TusB from Buchnera aphidicola is a small subunit of a sulfur transfer complex. The site our nanobody addresses is mostly helical, with exposed phenylalanines and a leucine among several lysines. Every structure and binding outcome described here comes from computation rather than experiment.

The target sequence: MLHILLHSPYKISIKSLLSLSSETDDLVCIQDGVILGIKNNIYFKKIHFFFKIIYFLEDDLYARGLYKFILKSDKIIDYNCFVKLTAKHKKSITW

The starting nanobody: DVQLQASGGGSVQAGGSLRLSCVASQNLSDNDPMGWYRQVPGSQRERVALIFGDIKTRAGSVEGRFTISRDNAKNSIYLQMNNLKPEDSAVYYCRAAIDDDYWGQGTQVTVSS

Computed backbone of the complex, before any changes:
Amino acid sequence: MLHILLHSPYKISIKSLLSLSSETDDLVCIQDGVILGIKNNIYFKKIHFFFKIIYFLEDDLYARGLYKFILKSDKIIDYNCFVKLTAKHKKSITW
Amino acid sequence: DVQLQASGGGSVQAGGSLRLSCVASQNLSDNDPMGWYRQVPGSQRERVALIFGDIKTRAGSVEGRFTISRDNAKNSIYLQMNNLKPEDSAVYYCRAAIDDDYWGQGTQVTVSS
């Protein structure tokens, strides 16, 4: 299952996100969700504990001036990669 | 800095039980994710069980056999391992995400057939 984080991690139920996660799930952060990926975000370590790979949409990082502050630049994806990621999974859930 | 001390490993016959302990050097809270991982030489470290507040997860290979628990008063987490199999033999590591990501030194579990 693909988890799509649209809202800031400060505005969602982290407990609910982690409760619905499994070892095979991917997390992609778009819109305000990209805030999760900045250095020293207090939620990043907690969420990354449950998700092996966390992706961040490049356009949304740029729109918010956050690109230089991202912790894991090798997980920054463009929109085409985002579309491929959504096609890879049979189901998705948004946050 | 937080230090994690793992213990409770040892040798046991298949079908037996062990209880692993991991003690943190600082206070733990329900907001501190913790867990157990294991590694066989030549393989990547794999997730066994995680705990975060009242959320618990387990790898499918240990479902129904292993139980993770937390005792914040003792700054500890535990892994109760029942019905052990030879394929459970590994070094078991505890992990905590407090203010940073911390790993224990590991404890060896050996299950003989």
């Amino acid at each position: 299952m693909l988890h799509i984080l649209l809202h800031s991690p400060y505005k969602i139920s982290i407990k609910s996100l982690l409760s619905l996660s499994s070892e095979t799930d991917d997390l992609v952060c778009i819109q305000d969700g990209v805030i999760l990926g900045i250095k020293n975000n207090i939620y990043f370590k907690k969420i990354h504990f449950f998700f092996k790979i966390i992706y961040f949409l490049e356009d949304d990082l740029y729109a918010r001036g956050l690109y230089k502050f991202i912790l894991k630049s090798d997980k920054i994806i463009d929109y085409n990669c985002f579309v491929k990621l959504t096609a890879k999974h049979k189901k998705s859930i948004t946050w | 800095d937080v230090q994690l001390q793992a213990s409770g490993g040892g040798s046991v016959q298949a079908g037996g039980s062990l209880r692993l302990s991991c003690v943190a050097s600082q206070n733990l809270s329900d907001n501190d994710p913790m867990g157990w991982y294991r590694q066989v030489p030549g393989s990547q470290r794999e997730r066994v069980a995680l705990i975060f507040g009242d959320i618990k997860t387990r790898a499918g290979s240990v479902e129904g056999r292993f139980t993770i628990s937390r005792d914040n008063a003792k700054n500890s987490i535990y892994l109760q391992m029942n019905n052990l199999k030879p394929e459970d033999s590994a070094v078991y590591y505890c992990r905590a995400a407090i203010d940073d990501d911390y790993w224990g030194q590991g404890t060896q579990v050996t299950v003989s057939s």

Numbering runs sequentially along each chain, without an antibody scheme. At the start, binder Pro33, Leu50, Arg95 and Ala97 gather around target Phe49, while binder Phe52 lies against target Leu18, Lys46 and Phe50. Binder Asp54 and Asp100 form salt bridges with target Lys15 and Lys45, respectively. Every substitution is in the binder, and each mutant is compared with its parent, the best design so far.

The first mutant combines Asn31Val in CDR1 with Asp101Tyr in CDR3. Asn31 makes a backbone hydrogen bond to target Lys46, and Asp101 has no lasting contact. The predicted effect on affinity is beneficial, so this becomes the parent. Val31 has no steady partner, and Tyr101 only grazes target Phe44 and Leu71. Binder Asp32 takes over the bond to Lys46, binder Pro33 and Phe52 gain packing on target Phe50 and Ile14, and the Asp54 salt bridge is lost. The gain may come from this resettling, but neither substitution can be credited alone.

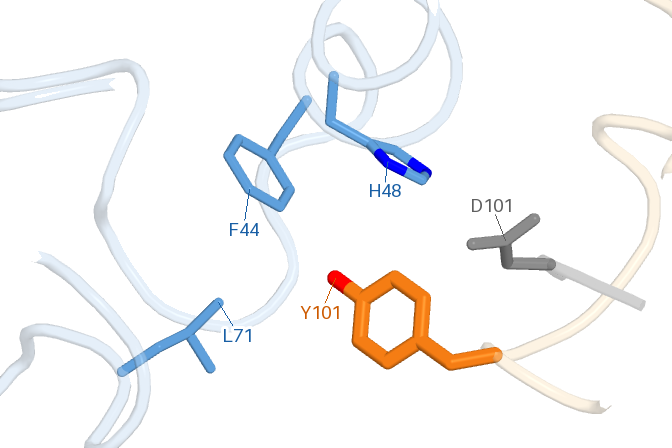
Asp101Tyr near target Phe44, His48 and Leu71, with the old binder laid onto the new pose, the old side chain gray, the new one orange and target residues blue. Only one of the repeated predictions is pictured each time, with dashes for its possible hydrogen bonds; the description keeps to bonds found in a majority of the models.

Phe52Tyr adds a hydroxyl to a CDR2 ring that rests against target Ile14, Lys15 and Leu18. Applied to this binder, it is predicted to be detrimental. No reliable pose emerges, so we can only guess that the hydroxyl is awkward to accommodate in this parent.

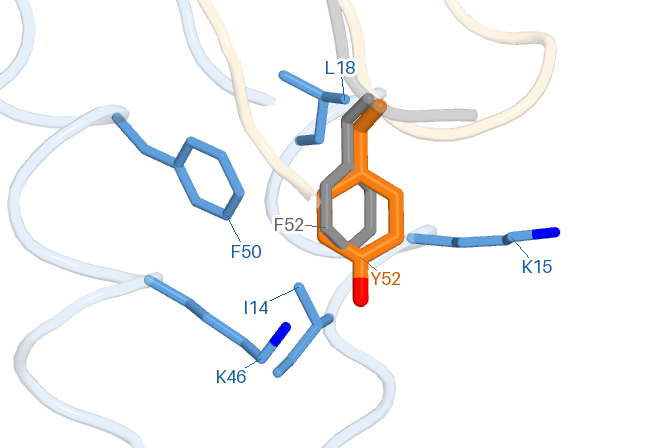
Phe52Tyr with target Ile14, Lys15, Leu18, Lys46 and Phe50.

Tyr101Thr puts a small, branched side chain in place of the ring that brushes target Phe44 and Leu71. Under this variant, the modelled interaction is strongly disfavoured. The binder cannot be placed with confidence, and the tyrosine's faint contacts don't explain so large a loss.

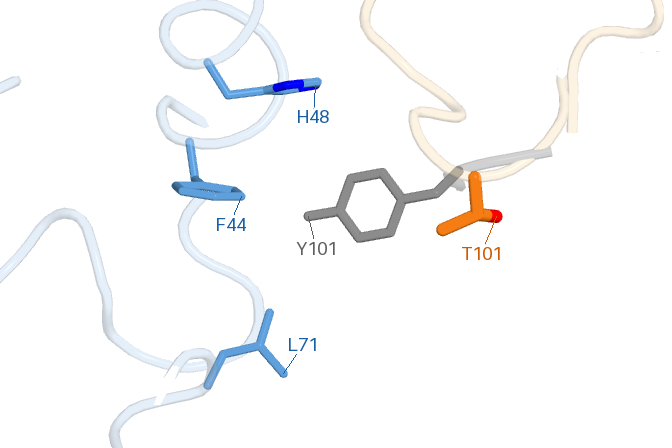
Tyr101Thr with target Phe44, His48 and Leu71.

Leu50Tyr, Phe52His and Arg95Pro come together. In CDR2, Leu50 touches target Leu18, Phe49 and Phe50, and Phe52 touches target Ile14, Lys15 and Leu18. Arg95 in CDR3 leans on target Phe49. The trio is expected to lower affinity sharply, and it yields no dependable pose. Crowding at 50, polarity at 52 or proline's backbone constraint could each contribute.

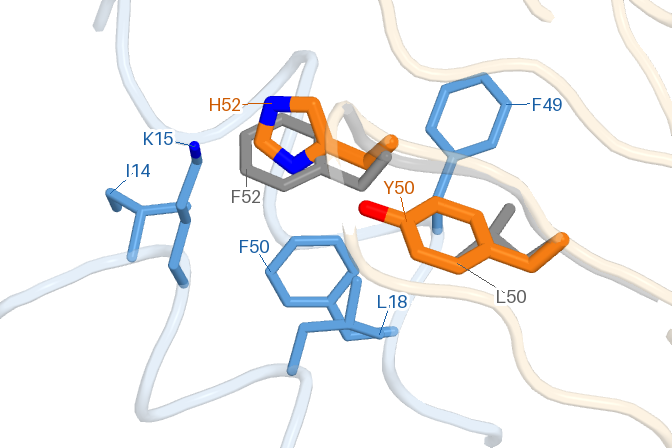
Phe52His and Leu50Tyr, laid onto the parent's pose, with target Ile14, Lys15, Leu18, Phe49 and Phe50.

The next mutant carries Leu50Asp, Ala59Leu and Ala97Gly. Leu50 sits on the same hydrophobic patch, Ala59 in CDR2 meets target Glu23, and Ala97 in CDR3 meets target Phe49. With these substitutions, the binder is expected to bind far less tightly. Its placement is uncertain. Burying aspartate's charge against phenylalanines is a plausible cost, though the other changes may matter too.

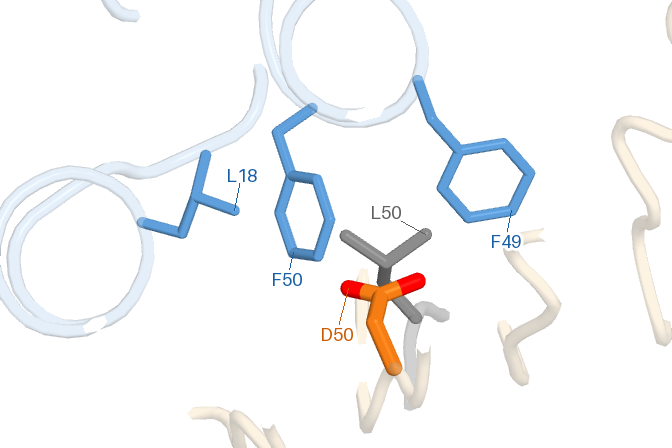
Leu50Asp with target Leu18, Phe49 and Phe50.

Tyr101Phe removes the hydroxyl from the ring skimming target Phe44 and Leu71. We'd expect binding on par with the parent's, and tyrosine stays. Phe101 settles against target His48, and the result suggests that the hydroxyl contributes little here.

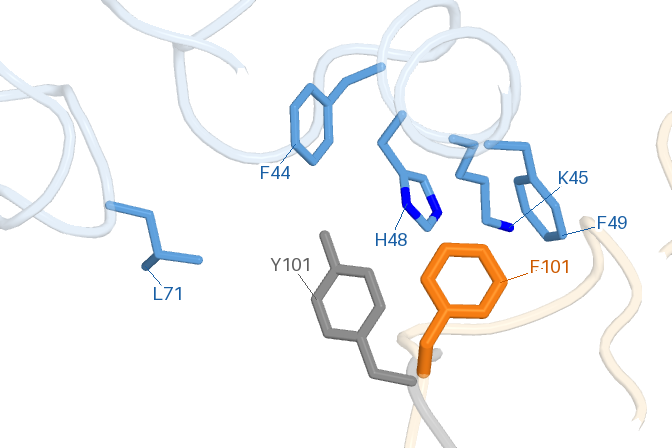
Tyr101Phe with target Phe44, Lys45, His48, Phe49 and Leu71.

Leu50Ile, Phe52Trp and Arg95Ile alter the side chains that together cover target Ile14, Lys15, Leu18, Phe49 and Phe50. The predicted effect on affinity is detrimental. There is no trustworthy pose to inspect, but all the replacements are hydrophobic, which suggests that shape matters as well as greasiness.

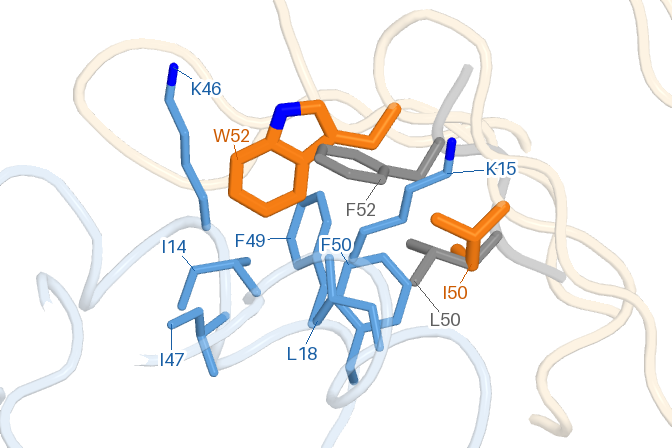
Phe52Trp and Leu50Ile with target residues including Ile14, Leu18, Phe49 and Phe50.

Ala97Leu enlarges a CDR3 side chain whose only partner is target Phe49. It is expected to raise affinity, and the mutant becomes the parent. Leu97 reaches target Ile42, Lys45 and Lys46 as well as Phe49. Target Lys45 also gains a salt bridge from binder Asp100, while binder Tyr101 lies against it and hydrogen bonds to its backbone. Leucine probably fills space along the lysines' hydrocarbon stems, outweighing hydrogen bonds lost by binder Asp32 and Arg47.

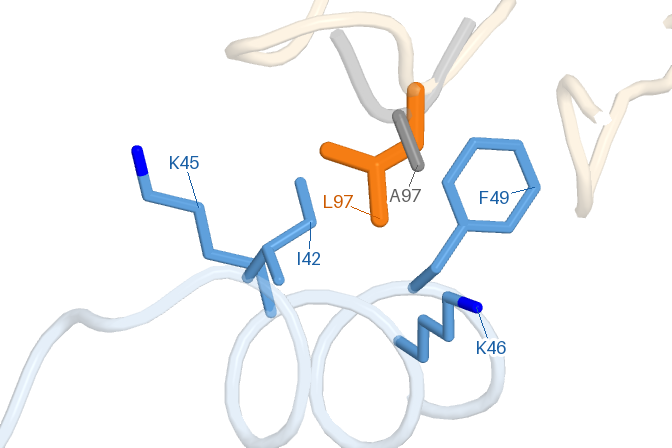
Ala97Leu with target Ile42, Lys45, Lys46 and Phe49.

Gly53Glu places an acid at a CDR2 position with no stable target contact. In this binder, it is predicted to be detrimental to binding. Glu53 does form a salt bridge with target Lys15, but binder Phe52 loses its packing on target Lys46. An exposed ion pair may not repay the loss of that packing or of glycine's backbone freedom.

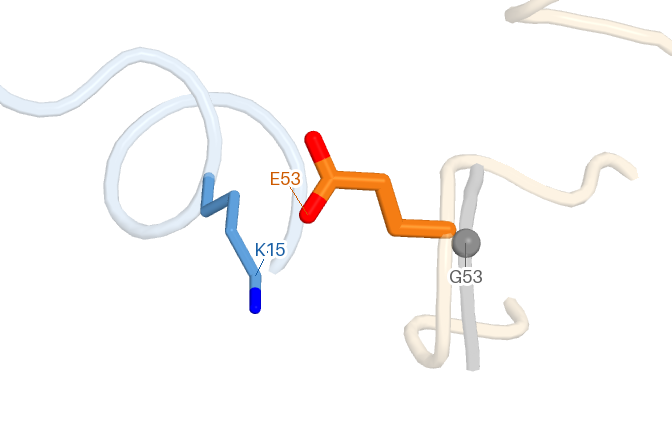
Gly53Glu with target Lys15.

Val31Asp, Thr57Val and Asp99Gly span all three CDRs. Val31 has no regular partner, Thr57 rests on target Leu18, and Asp99 grazes target Ile42 and Lys45. Under this variant, the computed interaction is favoured, and all three carry forward. Asp31 forms a salt bridge with target Lys46, Val57 nestles against target Ser19 and Phe50, and Gly99 makes a backbone hydrogen bond to target Lys45. Any of these could help offset the packing lost by binder Pro33 and Phe52.

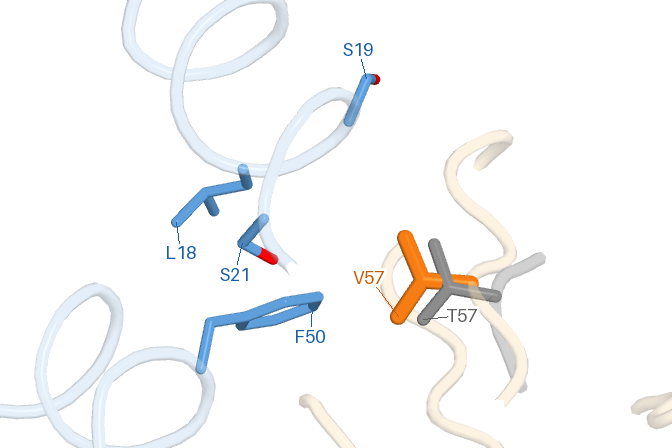
Thr57Val with target Leu18, Ser19, Ser21 and Phe50.

Ala96Asn introduces a larger, polar group at a CDR3 position that scarcely reaches target Phe49. We'd expect binding to be much weaker than the parent's. No convincing pose results. The old contact doesn't explain the drop, though asparagine might disturb the base of the loop.

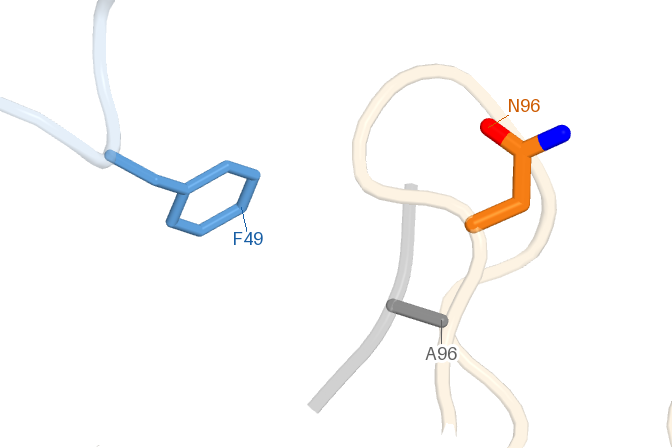
Ala96Asn with target Phe49.

Tyr101Asp restores the starting residue. In the current parent, Tyr101 lies against target Lys45 and Phe49 and hydrogen bonds to target His48 and the Lys45 backbone. No real effect on affinity is expected, and the parent is kept. Asp101 only brushes Phe49, so the ring's contacts appear dispensable in this setting, perhaps because an acid suits the nearby lysines.

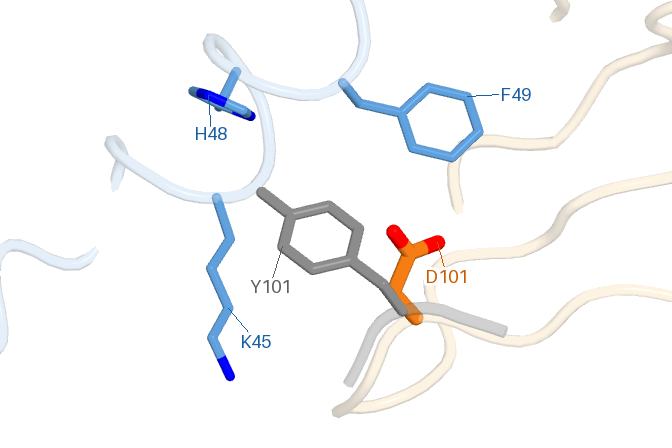
Tyr101Asp with target Lys45, His48 and Phe49.

Pro33His replaces the CDR1 proline that presses on target Phe49. It is expected to lower affinity greatly. The pose is unresolved, but a compact, rigid residue probably fits here better than a bulkier, polar ring.

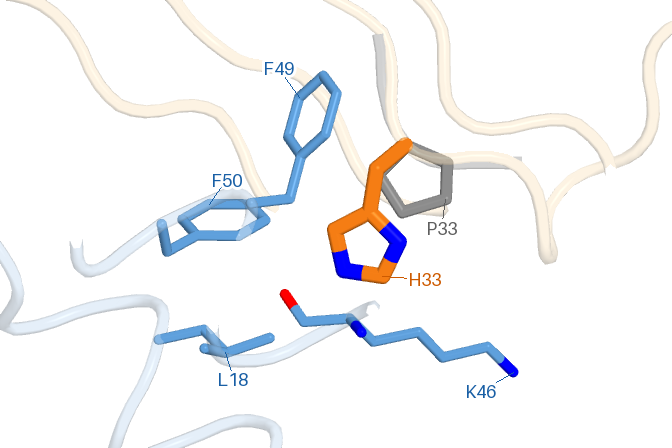
Pro33His, laid onto the parent's pose, with target Leu18, Lys46, Phe49 and Phe50.

Leu50Glu puts a charge where leucine meets target Phe49 and Phe50. With it, the binder is expected to bind much less tightly. No clear pose forms, and the likely reason is that these rings cannot compensate a carboxylate for losing its water.

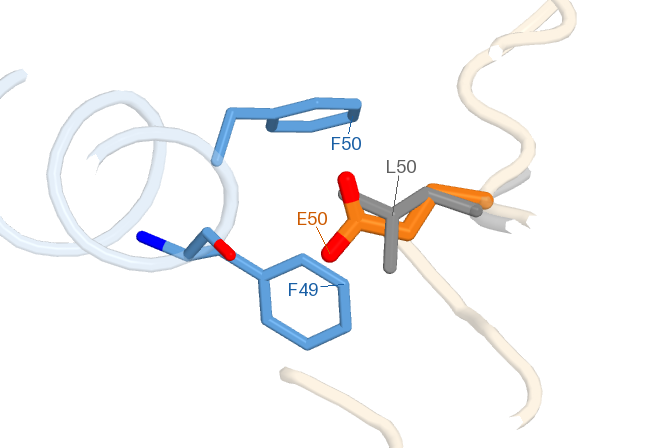
Leu50Glu with target Phe49 and Phe50.

Pro33Leu and Leu50Trp enlarge two neighbours of target Phe49, of which Leu50 also touches target Phe50. Applied together, they are predicted to be highly detrimental. The complex cannot be modelled confidently. Extra bulk may crowd the phenylalanines, or CDR1 may need proline's rigidity.

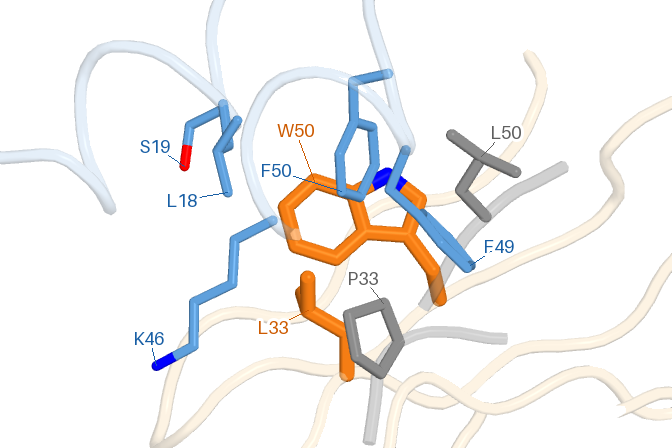
Pro33Leu and Leu50Trp with target Leu18, Ser19, Lys46, Phe49 and Phe50.

Gly35Ala comes paired with Leu97Gly. Gly35 in CDR1 just reaches target Phe49, while Leu97 covers target Lys45, Lys46 and Phe49. Under this variant, the predicted interaction is heavily disfavoured. Ala35 holds no steady contact, Gly97 merely skims Lys45 and Phe49, and binder Phe52 and Val57 come away from target Phe50, although some contacts appear elsewhere. Losing leucine's bulk is a likely cause, consistent with Ala97Leu, but Gly35Ala may contribute.

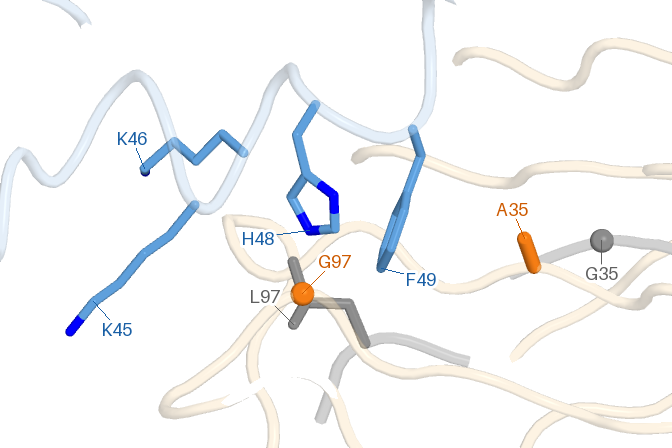
Leu97Gly and Gly35Ala with target Lys45, Lys46, His48 and Phe49.

Leu50Tyr, Phe52Tyr and Leu97Thr each bring in a hydroxyl. Leu50 contacts target Phe49 and Phe50, Phe52 contacts target Leu18, Lys46 and Phe50, and Leu97 contacts target Lys45, Lys46 and Phe49. With this set, the binder is expected to bind far less tightly. Lacking a credible pose, we can only suspect excess bulk at 50 or reduced packing at 97.

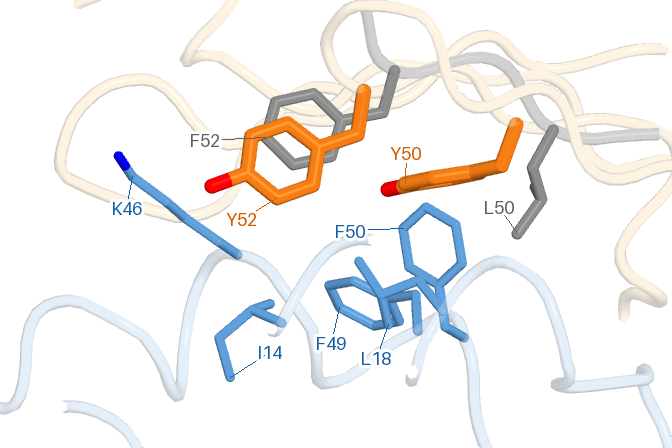
Phe52Tyr and Leu50Tyr with target Ile14, Leu18, Lys46, Phe49 and Phe50.

Phe52Tyr, Ile55Val and Lys56Ile all fall in CDR2. Phe52 has the partners just described, Ile55 lies on target Lys15, Leu18, Ser19 and Phe50, and Lys56 has no persistent contact. We'd expect binding to be stronger than the parent's, and all three are kept. Tyr52 retains the ring's packing, adds target Lys15 and hydrogen bonds to target Lys46. Val55 keeps isoleucine's partners, Ile56 remains unengaged, and binder Asp54 regains its salt bridge with target Lys15. Since Phe52Tyr alone hurt an earlier parent, its value probably depends on its neighbours, perhaps including the smaller Val55.

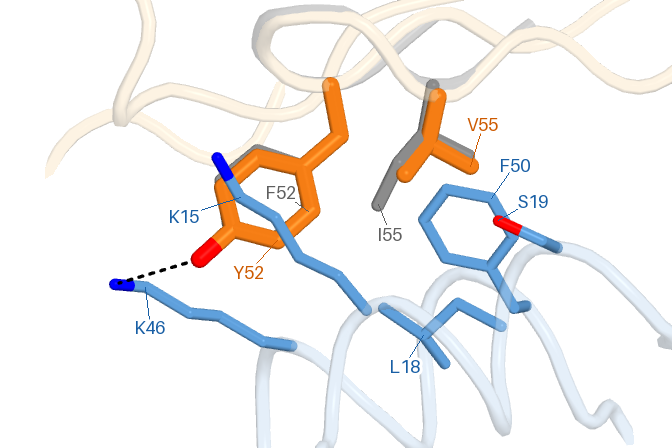
Ile55Val and Phe52Tyr with target Lys15, Leu18, Ser19, Lys46 and Phe50.

That mutant is the best design overall, predicted to bind far better than the starting nanobody, with moderate confidence in its modelled interface. Relative to the start, it carries Asn31Asp, Phe52Tyr, Ile55Val, Lys56Ile, Thr57Val, Ala97Leu, Asp99Gly and Asp101Tyr.

Its sequence: DVQLQASGGGSVQAGGSLRLSCVASQNLSDDDPMGWYRQVPGSQRERVALIYGDVIVRAGSVEGRFTISRDNAKNSIYLQMNNLKPEDSAVYYCRALIGDYYWGQGTQVTVSS

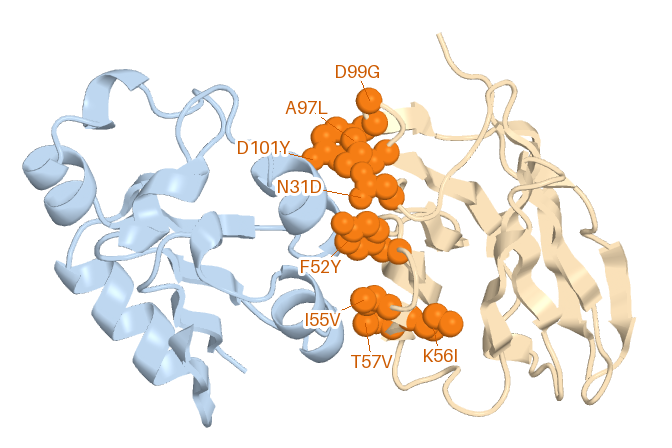
The whole final complex, with the target pale blue, the binder pale orange and side chains that differ from the start as orange spheres.

The predictions favour a closely fitted hydrophobic cover for target Phe49, Phe50 and Leu18. On the binder, that means proline at 33, leucine at 50 and 97, phenylalanine or tyrosine at 52 depending on its neighbours, and compact nonpolar residues at 55 and 57. Leu97 is the one gain isolated by a single substitution. Binder Arg95 also flanks target Phe49, though it is never varied alone.

Around that centre, the favoured design offers polar partners to the target's lysines: Asp31 for Lys46, Asp54 for Lys15, and Asp100 and the Gly99 backbone for Lys45. Binder position 101 depends on context, tolerating phenylalanine but not threonine in one parent and accepting aspartate in another. The predictions argue against acids or large rings at binder position 50, bulkier residues at 33, asparagine at 96, shrinking 97, and adding a salt bridge at the expense of existing packing.